The target is a bacterial RidA family protein: MSSSQHPYSLAFEKDGVVYISGATSIDYATHQPVEGDAQAVDAALDEVERRLRSVGLELRHIVKATYFLVDLGLREHANRQFETRFQDPRPARTVVGVAANPYGGKCVIDVIAHR

The starting antibody Fv, its VH and VL chains each numbered sequentially, is: VH: QVQLQQSGADLVRPGASVKLSCTASGFTITYSSMHWVKQRPEQGLEWIGRIDPEDGDTKYAPKFQDKATLTADTSSNTAYLQLSSLTSEDTAVYYCGRDFSFTSWGQGTTLTVSS VL: DIVMTQSQKLMSTSVGDRVSITCKASQIVNKMVAWYQQKPGQSPKPLIYLASNRFTGVPDRFTGSGSGTDFTLTINNVQSDDLADYFCLQFDSSLLTFGAGTKLELK

Computed backbone of the complex, before any changes:
């Protein structure tokens, strides 16, 4: 379940639509950034999955994902992830390069899902 | 139903170039990365490279960087492998594959390079 | 490059047996491993992805396991139709690499 320590929801549902706040590529036990490129992209989606499961959803319910990458060279890891972690039809996706993410994370993913 | 239909067997002379094709049905190739693999007896499967047909981005295994050129034609839903400066070492069966996990394979194209 | 090592090139078995085919990565590849079956004159057939997920249509007597560097394909109740070559693939790196293969044959 999402933490009540934030000034925002980690997962918010209204009328069967679920909004997942940006999941950062960190170890959530230590809050240290995940250092490997592929590993960071995987860690961010793993946290998205955990938040979806907290409200009874799975990755297949995602309709839109937005990736915030500190280096667009990481895009190939996002593509690999889309090709292996999602079934057809795959979600719509936006990928953007950013100067920085919270905690020094290489990747942030937010998603919109439908129940 | 997803299918990858490859061009037919080819016999070519050393020093020539050849362009092999892989036409997809059941999905649009811009939805996936498209991969190529070489197989010789006793050498197993060698990954040549991939193309992302959406933007034409390519990656090659170092061994094939000066041998292979990957292209795609989204209007015909077809990926291509061009091999240059052919030698007897290029005699092999060539496969195309869909996605990083090779969810689908083409039937293979036998290329024979002979004087 | 990540080297995928299938230490057994040939394994002999009997119908009804349980067989385990191993694949070892030269560095951590997490769960980004797939397995394929290939019979002579045919293209590889997908069996397993992400170390343990069966592709659609693959019988449940085929199972995959492992993470990190050590991966195993297990075939329970081997049937004559399972006699083939088996290859692992890592796709954790931008440079994909296959194992050299393990041939499964009858005793």
């Amino acid at each position: 379940m999402s933490s009540s320590q934030h000034p925002y929801s980690l997962a918010f549902e209204k009328d069967g639509v679920v909004y997942i706040s940006g999941a950062t590529s960190i170890d959530y036990a230590t809050h240290q950034p995940v250092e490997g490129d592929a590993q960071a992209v995987d860690a961010a989606l793993d946290e998205v999955e955990r938040r979806l499961r907290s409200v009874g959803l799975e990755l297949r319910h995602i309709v839109k994902a937005t990736y915030f990458l500190v280096d667009l060279g990481l895009r190939e890891h996002a593509n690999r992830q889309f090709e292996t972690r999602f079934q057809d039809p795959r979600p719509a996706r936006t990928v953007v390069g950013v100067a920085a993410n919270p905690y020094g994370g290489k990747c942030v993913i937010d998603v919109i899902a439908h129940r | 139903q997803v299918q990858l239909q490859q061009s037919g067997a080819d016999l070519v002379r050393p020093g020539a170039s050849v362009k092999l094709s892989c036409t997809a049905s059941g999905f649009t190739i811009t939805y996936s990365s498209m991969h190529w693999v070489k197989q010789r007896p006793e050498q197993g499967l060698e990954w040549i490279g991939r193309i992302d047909p959406e933007d034409g981005d390519t990656k090659y295994a170092p061994k094939f960087q000066d041998k292979a050129t990957l292209t795609a034609d989204t209007s015909s839903n077809t990926a291509y492998l061009q091999l240059s400066s052919l030698t007897s070492e290029d005699t092999a069966v060539y496969y195309c594959g869909r996605d990083f996990s090779f969810t689908s394979w083409g039937q293979g194209t036998t290329l024979t390079v002979s004087s | 490059d990540i080297v995928m090592t299938q230490s057994q090139k040939l394994m002999s078995t009997s119908v009804g047996d349980r067989v385990s085919i191993t694949c070892k990565a030269s560095q951590i590849v997490n769960k980004m491993v797939a397995w394929y079956q290939q019979k002579p004159g045919q293209s590889p057939k997908p069996l397993i992805y992400l170390a343990s997920n069966r592709f659609t249509g693959v019988p449940d007597r085929f199972t995959g396991s492992g993470s990190g560097t050590d991966f195993t394909l297990t075939i329970n109740n081997v049937q004559s139709d399972d006699l083939a070559d088996y290859f692992c693939l890592q796709f954790d790196s931008s440079l994909l690499t296959f194992g050299a293969g393990t041939k499964l044959e009858l005793k």

Every structure and binding effect described here is computed, and none has been measured.

Is D to N at VH position 99 tolerated without loss of affinity?

Result: Yes, and predicted affinity even improves. In CDR-H3, D99 forms a salt bridge with target R90 but also presses its negative charge against target E83. Neutral N keeps the packing and gives up both charge interactions, which suggests that the repulsion costs more than the bridge earns. This candidate becomes the working design.

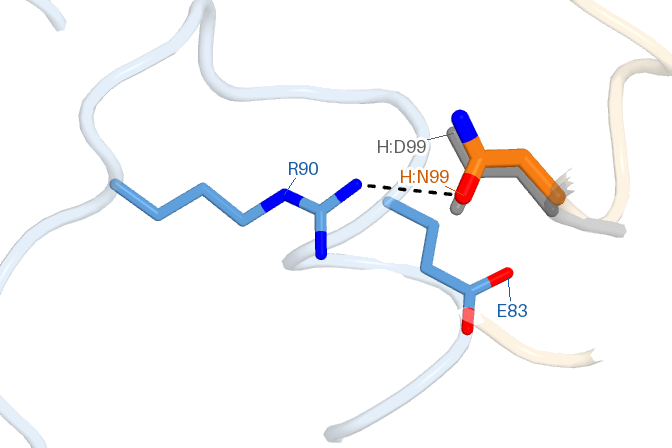
D to N at VH 99 beside target E83 and R90, with the old side chain gray, the new one orange and target residues blue. Only one of the repeated predictions is pictured each time, with dashes for its possible hydrogen bonds; some don't hold up in repeat predictions, and the text doesn't count them.

Is it correct to say that S to D at VH position 101 outperforms the working design?

Result: No, it is predicted to underperform badly. S101 in CDR-H3 only grazes target T84. The candidate has no reliable pose, so its contacts cannot explain the drop, and S stays.

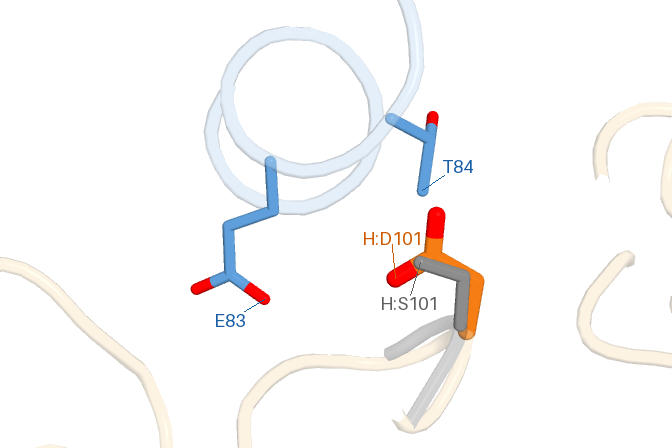
S to D at VH 101, overlaid on the earlier pose near target E83 and T84.

Would F to M at VL position 91, with D to S at VL position 92, make a stronger or a weaker candidate?

Result: Neither; it seems equivalent in the model. In CDR-L3, M only brushes target R80 and T84, where F sits snugly, while S removes a negative charge near target D42. A loss and a gain may cancel, and the pair is set aside.

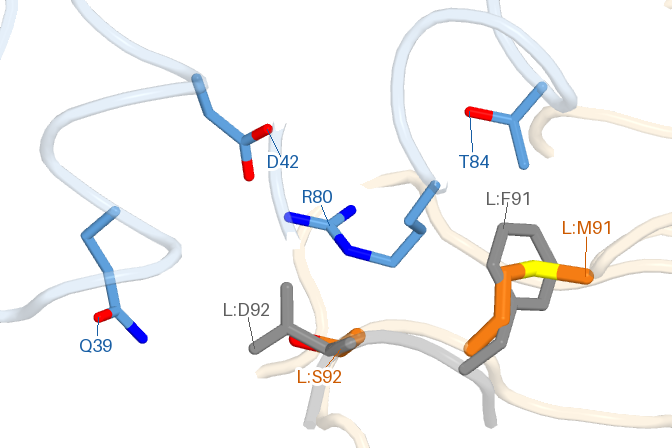
F to M at VL 91 and D to S at VL 92, with target Q39, D42, R80 and T84.

Does F to W at VH position 100 do anything to binding?

Result: Yes, it strengthens predicted binding. Both CDR-H3 residues lie against target R80 and make a backbone hydrogen bond to target E83, but the larger indole also reaches target E76, which gains a hydrogen bond from VL S94. Broader coverage of this helix plausibly helps. W is carried forward.

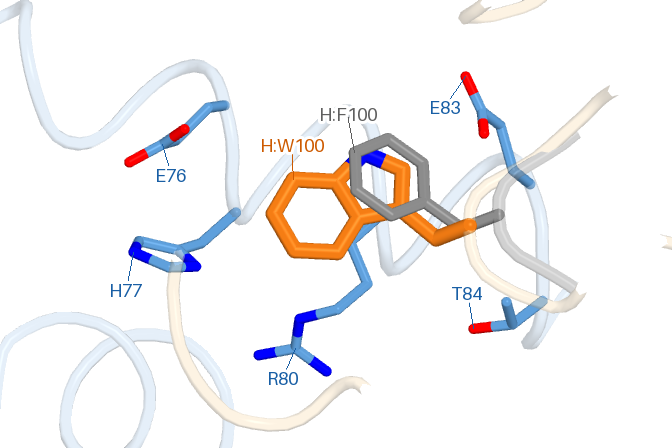
F to W at VH 100, with target E76, H77, R80, E83 and T84.

Suppose D to Y at VH position 52, N to G at VL position 30, M to N at VL position 32 and D to S at VL position 92 arrive together. What happens to binding?

Result: It is predicted to improve. VH Y52 in CDR-H2 rests on target N79, and together with VL S92 removes acids near target E83 and D42, respectively. In CDR-L1, G30 gives up faint contacts, N32 hydrogen bonds to target D42 and R80 where M scarcely reaches, and the I28 backbone now bonds to target Q39.

There are costs: VH D55 loses its salt bridge with target R75, and VH Y31 loosens its hold on target R90. No replacement can take sole credit, and all four join the working design.

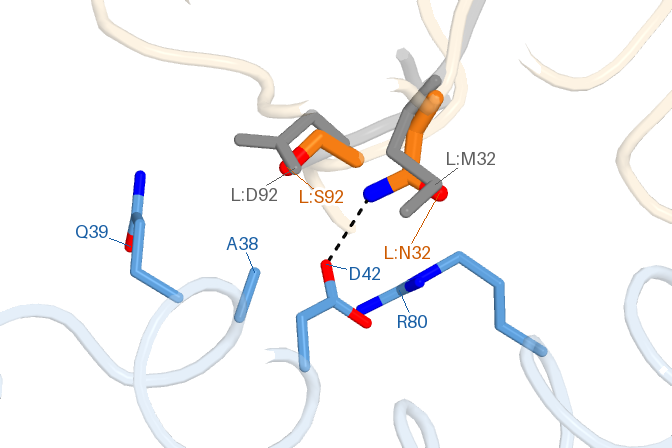
M to N at VL 32 and D to S at VL 92, with target A38, Q39, D42 and R80.

Is L to Y at VL position 50 tolerated without loss of affinity?

Result: No, predicted affinity falls. In CDR-L2, Y keeps the packing of L against target R85 and adds hydrogen bonds to target D46 and R85. Elsewhere, VH K59 and VL S94 lose their links to target E76. The bigger ring may nudge the interface, though the cause is uncertain. L stays.

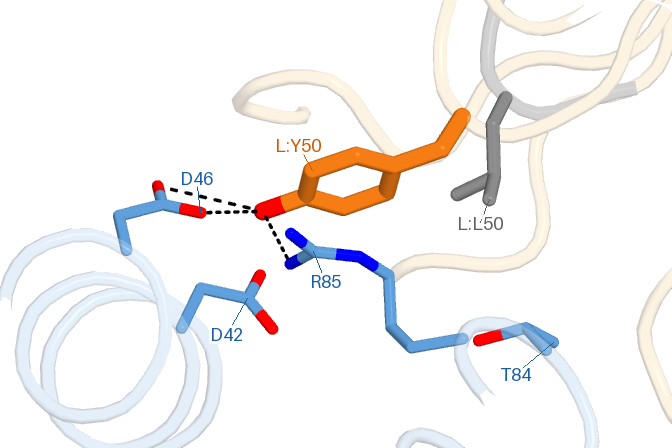
L to Y at VL 50, with target D42, D46, T84 and R85.

Is it correct to say that I to L at VL position 28 outperforms the working design?

Result: No, predicted performance is on par. This CDR-L1 residue bonds to target Q39 through its backbone, which either side chain allows. The same two links to target E76 vanish here, so their loss alone need not be costly. The working design is unchanged.

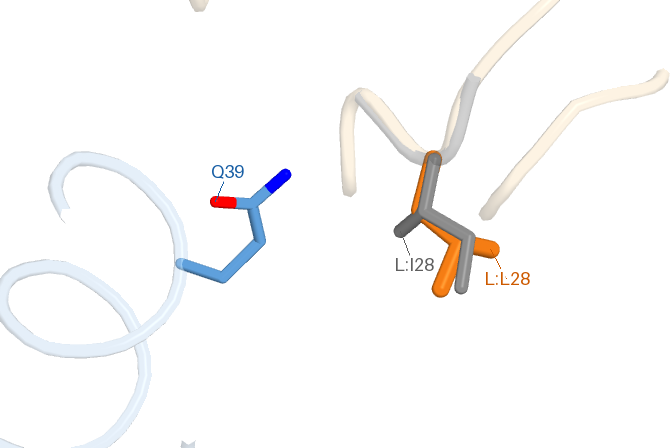
I to L at VL 28 beside target Q39.

Would I to T at VL position 28, with N to V at VL position 32, make a stronger or a weaker candidate?

Result: Weaker, according to the prediction. T keeps the backbone bond to target Q39, but nonpolar V cannot make the hydrogen bonds of N to target D42 and R80. VL F91 and S94 also lose hydrogen bonds, while VL S92 gains one. Position 32 is the likelier cause, although it is not isolated. Neither replacement is kept.

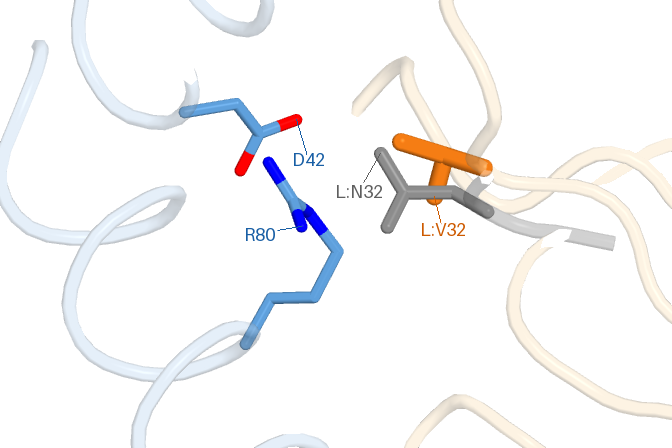
N to V at VL 32, with target D42 and R80.

Does S to R at VH position 101 do anything to binding?

Result: Yes, it weakens predicted binding. R packs against target T84 more fully than S and bonds to the backbone of target E83, while the VH K59 and VL S94 links to target E76 disappear. These contacts do not clearly explain the decline. S remains.

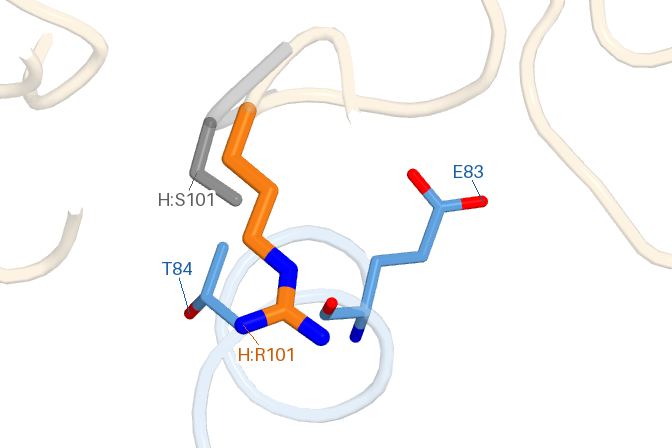
S to R at VH 101, with target E83 and T84.

Suppose S to Y is introduced at VL position 92. What happens to binding?

Result: It would probably weaken sharply, as the model finds no dependable pose. The small S sits just within reach of target A38, H77 and R80, so an aromatic ring may lack room. The candidate is dropped.

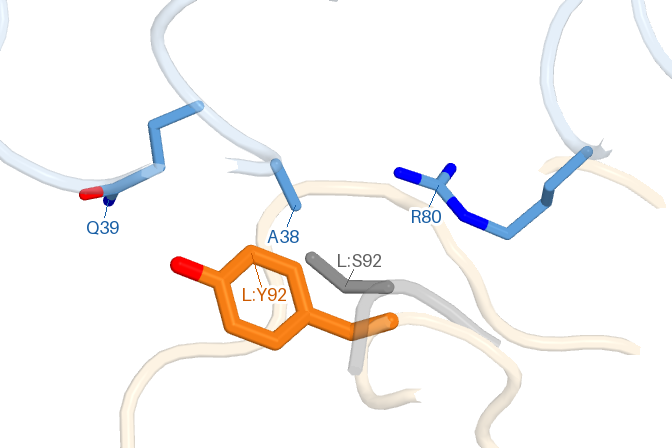
S to Y at VL 92, with target A38, Q39 and R80.

Are Y to L at VH position 31, S to A at VH position 32, N to S at VL position 32 and F to V at VL position 91 tolerated together?

Result: No, predicted affinity drops steeply, and no convincing pose emerges. In the working design, the CDR-H1 pair bonds to target R90 through the backbone and skims target E83, while VL N32 and F91 both hold target R80. Trimming both partners of that arginine may be too much, but the effects cannot be separated. None is adopted.

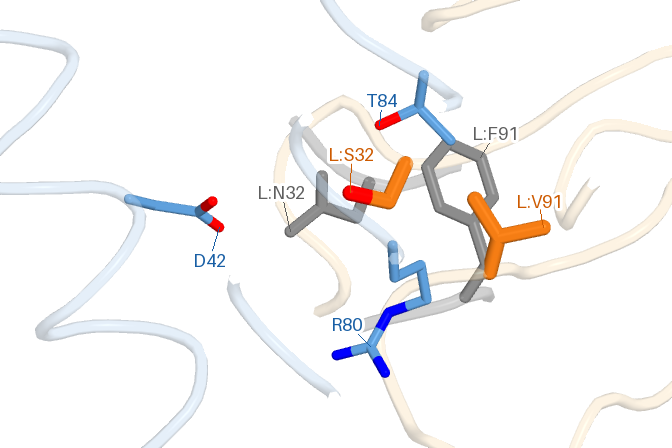
N to S at VL 32 and F to V at VL 91, with target D42, R80 and T84.

Is it correct to say that W to F at VH position 100 outperforms the working design?

Result: No, it is predicted to do far worse, with no trustworthy pose. F supports a pose in the earlier designs, so the remodelled interface seems to depend more on the indole spanning target E76 and R80. W stays.

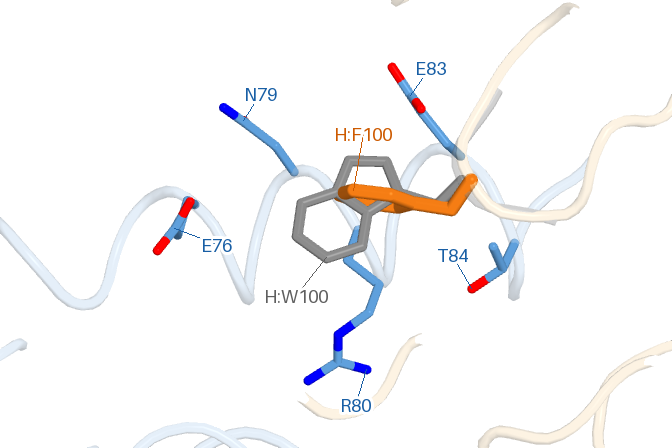
W to F at VH 100, overlaid on the earlier pose with target E76, N79, R80, E83 and T84.

Would N to H at VH position 99, with F to D at VL position 91, make a stronger or a weaker candidate?

Result: Much weaker, by prediction. H meets target E83 as N does. D keeps a backbone bond and packing with target R80 but loses the ring's contact with target T84, and VL N32 loses its bond to R80. This suggests that an acid is a poor substitute for the ring even beside an arginine, though H may contribute. Both are discarded.

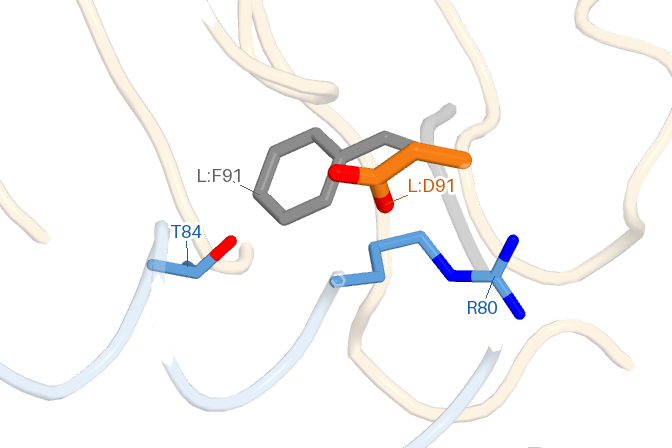
F to D at VL 91, with target R80 and T84.

Does N to K at VL position 53 do anything to binding?

Result: Yes, it strengthens computed binding. Neither residue at this CDR-L2 position makes lasting contact with the target, and VH K59 even loses its salt bridge with target E76, so the contacts leave the gain unexplained. K enters the working design.

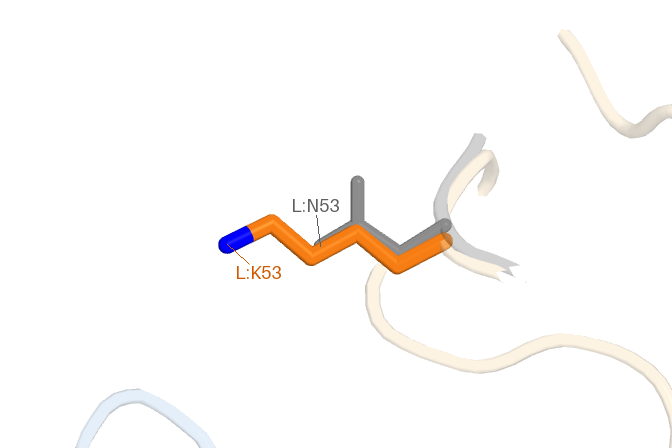
N to K at VL 53, with no target residue near enough to draw.

Suppose S to D at VH position 101 is paired with S to P at VL position 94. What happens to binding?

Result: It is expected to improve. In CDR-L3, P nestles against target E76 and H77, where S only brushes E76, and its ring may stiffen the loop. D packs against target T84 and the VH K59 bridge returns, although VH W100 loses packing with target E83.

The same D does badly alone in an earlier design, so its effect appears to depend on its surroundings. Both replacements are carried forward.

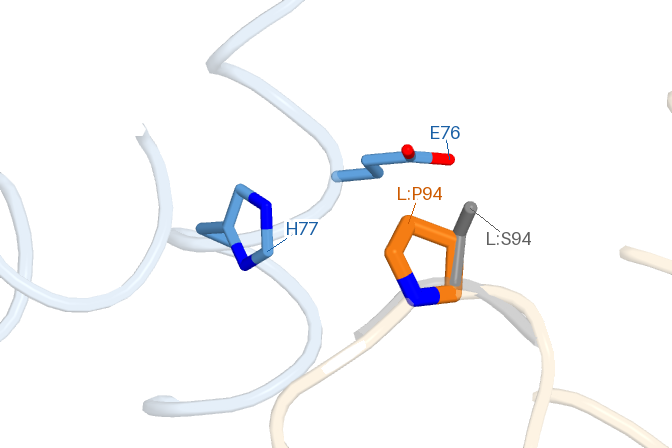
S to P at VL 94, with target E76 and H77.

Is Y to F at VH position 52 tolerated without loss of affinity?

Result: No, modelled affinity is lower. Y now packs against target N79 and E83 and hydrogen bonds to E83, whereas F hardly reaches E83. Only the hydroxyl differs, so it probably holds the ring in place. Y stays.

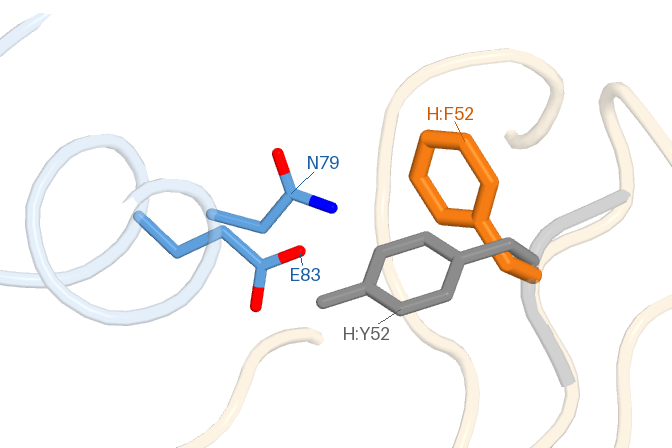
Y to F at VH 52, with target N79 and E83.

Is it correct to say that N to D at VH position 99, with S to L at VL position 92, outperforms the working design?

Result: No, it is predicted to fall far behind. The pose moves, both positions lose steady contact, and VH Y31, S33 and W100 lose contacts with target R90, E83 and E76, respectively. Either the restored acid or the added bulk could be responsible. Neither is kept.

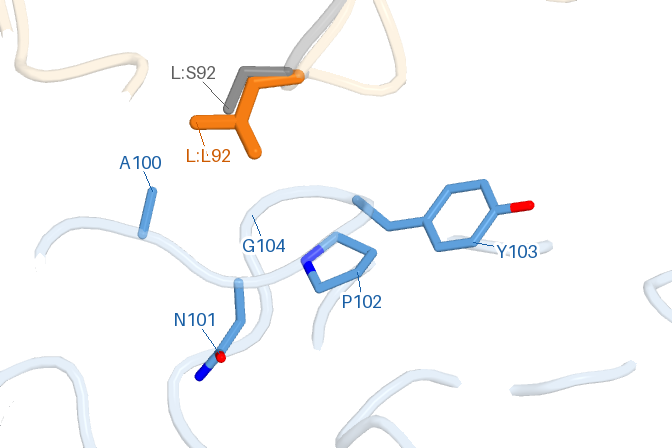
S to L at VL 92, with the old binder overlaid on the new pose near target A100, N101, P102, Y103 and G104.

Would N to E at VH position 99 make a stronger or a weaker candidate?

Result: Weaker, the model suggests. Like the original D, E forms a salt bridge with target R90 but crowds target E83 with negative charge. VH Y52 and Y31 also lose their hydrogen bonds to those residues, E83 and R90 respectively. Repulsion again appears to outweigh the bridge, and N stays.

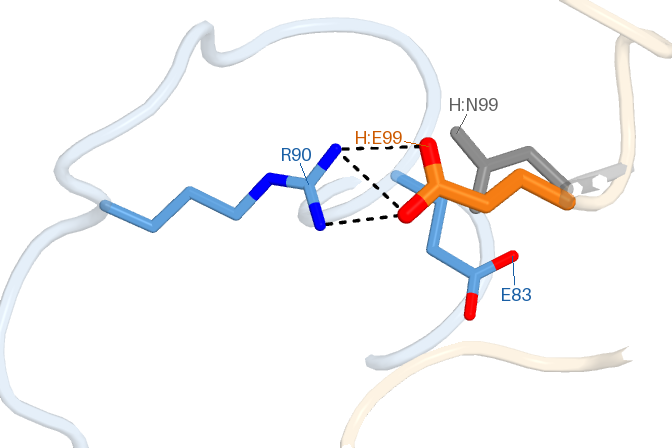
N to E at VH 99, with target E83 and R90.

The best design overall carries VH Y52, N99, W100 and D101 with VL G30, N32, K53, S92 and P94. It has a confidently modelled interface and is predicted to bind far better than the start: VH: QVQLQQSGADLVRPGASVKLSCTASGFTITYSSMHWVKQRPEQGLEWIGRIYPEDGDTKYAPKFQDKATLTADTSSNTAYLQLSSLTSEDTAVYYCGRNWDFTSWGQGTTLTVSS VL: DIVMTQSQKLMSTSVGDRVSITCKASQIVGKNVAWYQQKPGQSPKPLIYLASKRFTGVPDRFTGSGSGTDFTLTINNVQSDDLADYFCLQFSSPLLTFGAGTKLELK

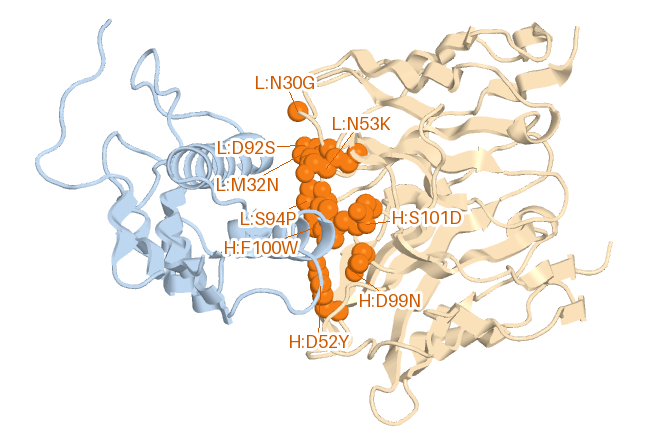
The final complex, with the target pale blue, the binder pale orange and the changed side chains as orange spheres.

What does this target want from a binder? The predictions favor close coverage of the helical surface bearing target E76, R80, E83 and T84. That means a large indole at VH 100, an aromatic ring at VL 91 and, in combination with VH D101, proline at VL 94. Around target E83 they favor neutral hydrogen bonding groups, namely the hydroxyls of VH S33 and Y52 and the backbone of VH W100, with an uncharged N at VH 99.

On the VL side, the preference is for an amide at position 32 linking target D42 and R80, a small neutral residue at 92, and L rather than Y at 50 against target R85. Salt bridges sit at the flanks, from VH R50 and K59 to target E76 and from VH R98 to target D88. VL K53 is favored for no visible reason.

The predictions argue against acids at VH 99, bulk at VL 92, arginine at VH 101, and trimming VH W100 or Y52. They also show that extra contacts need not improve a candidate, and that a replacement can fare differently once the rest of the design changes.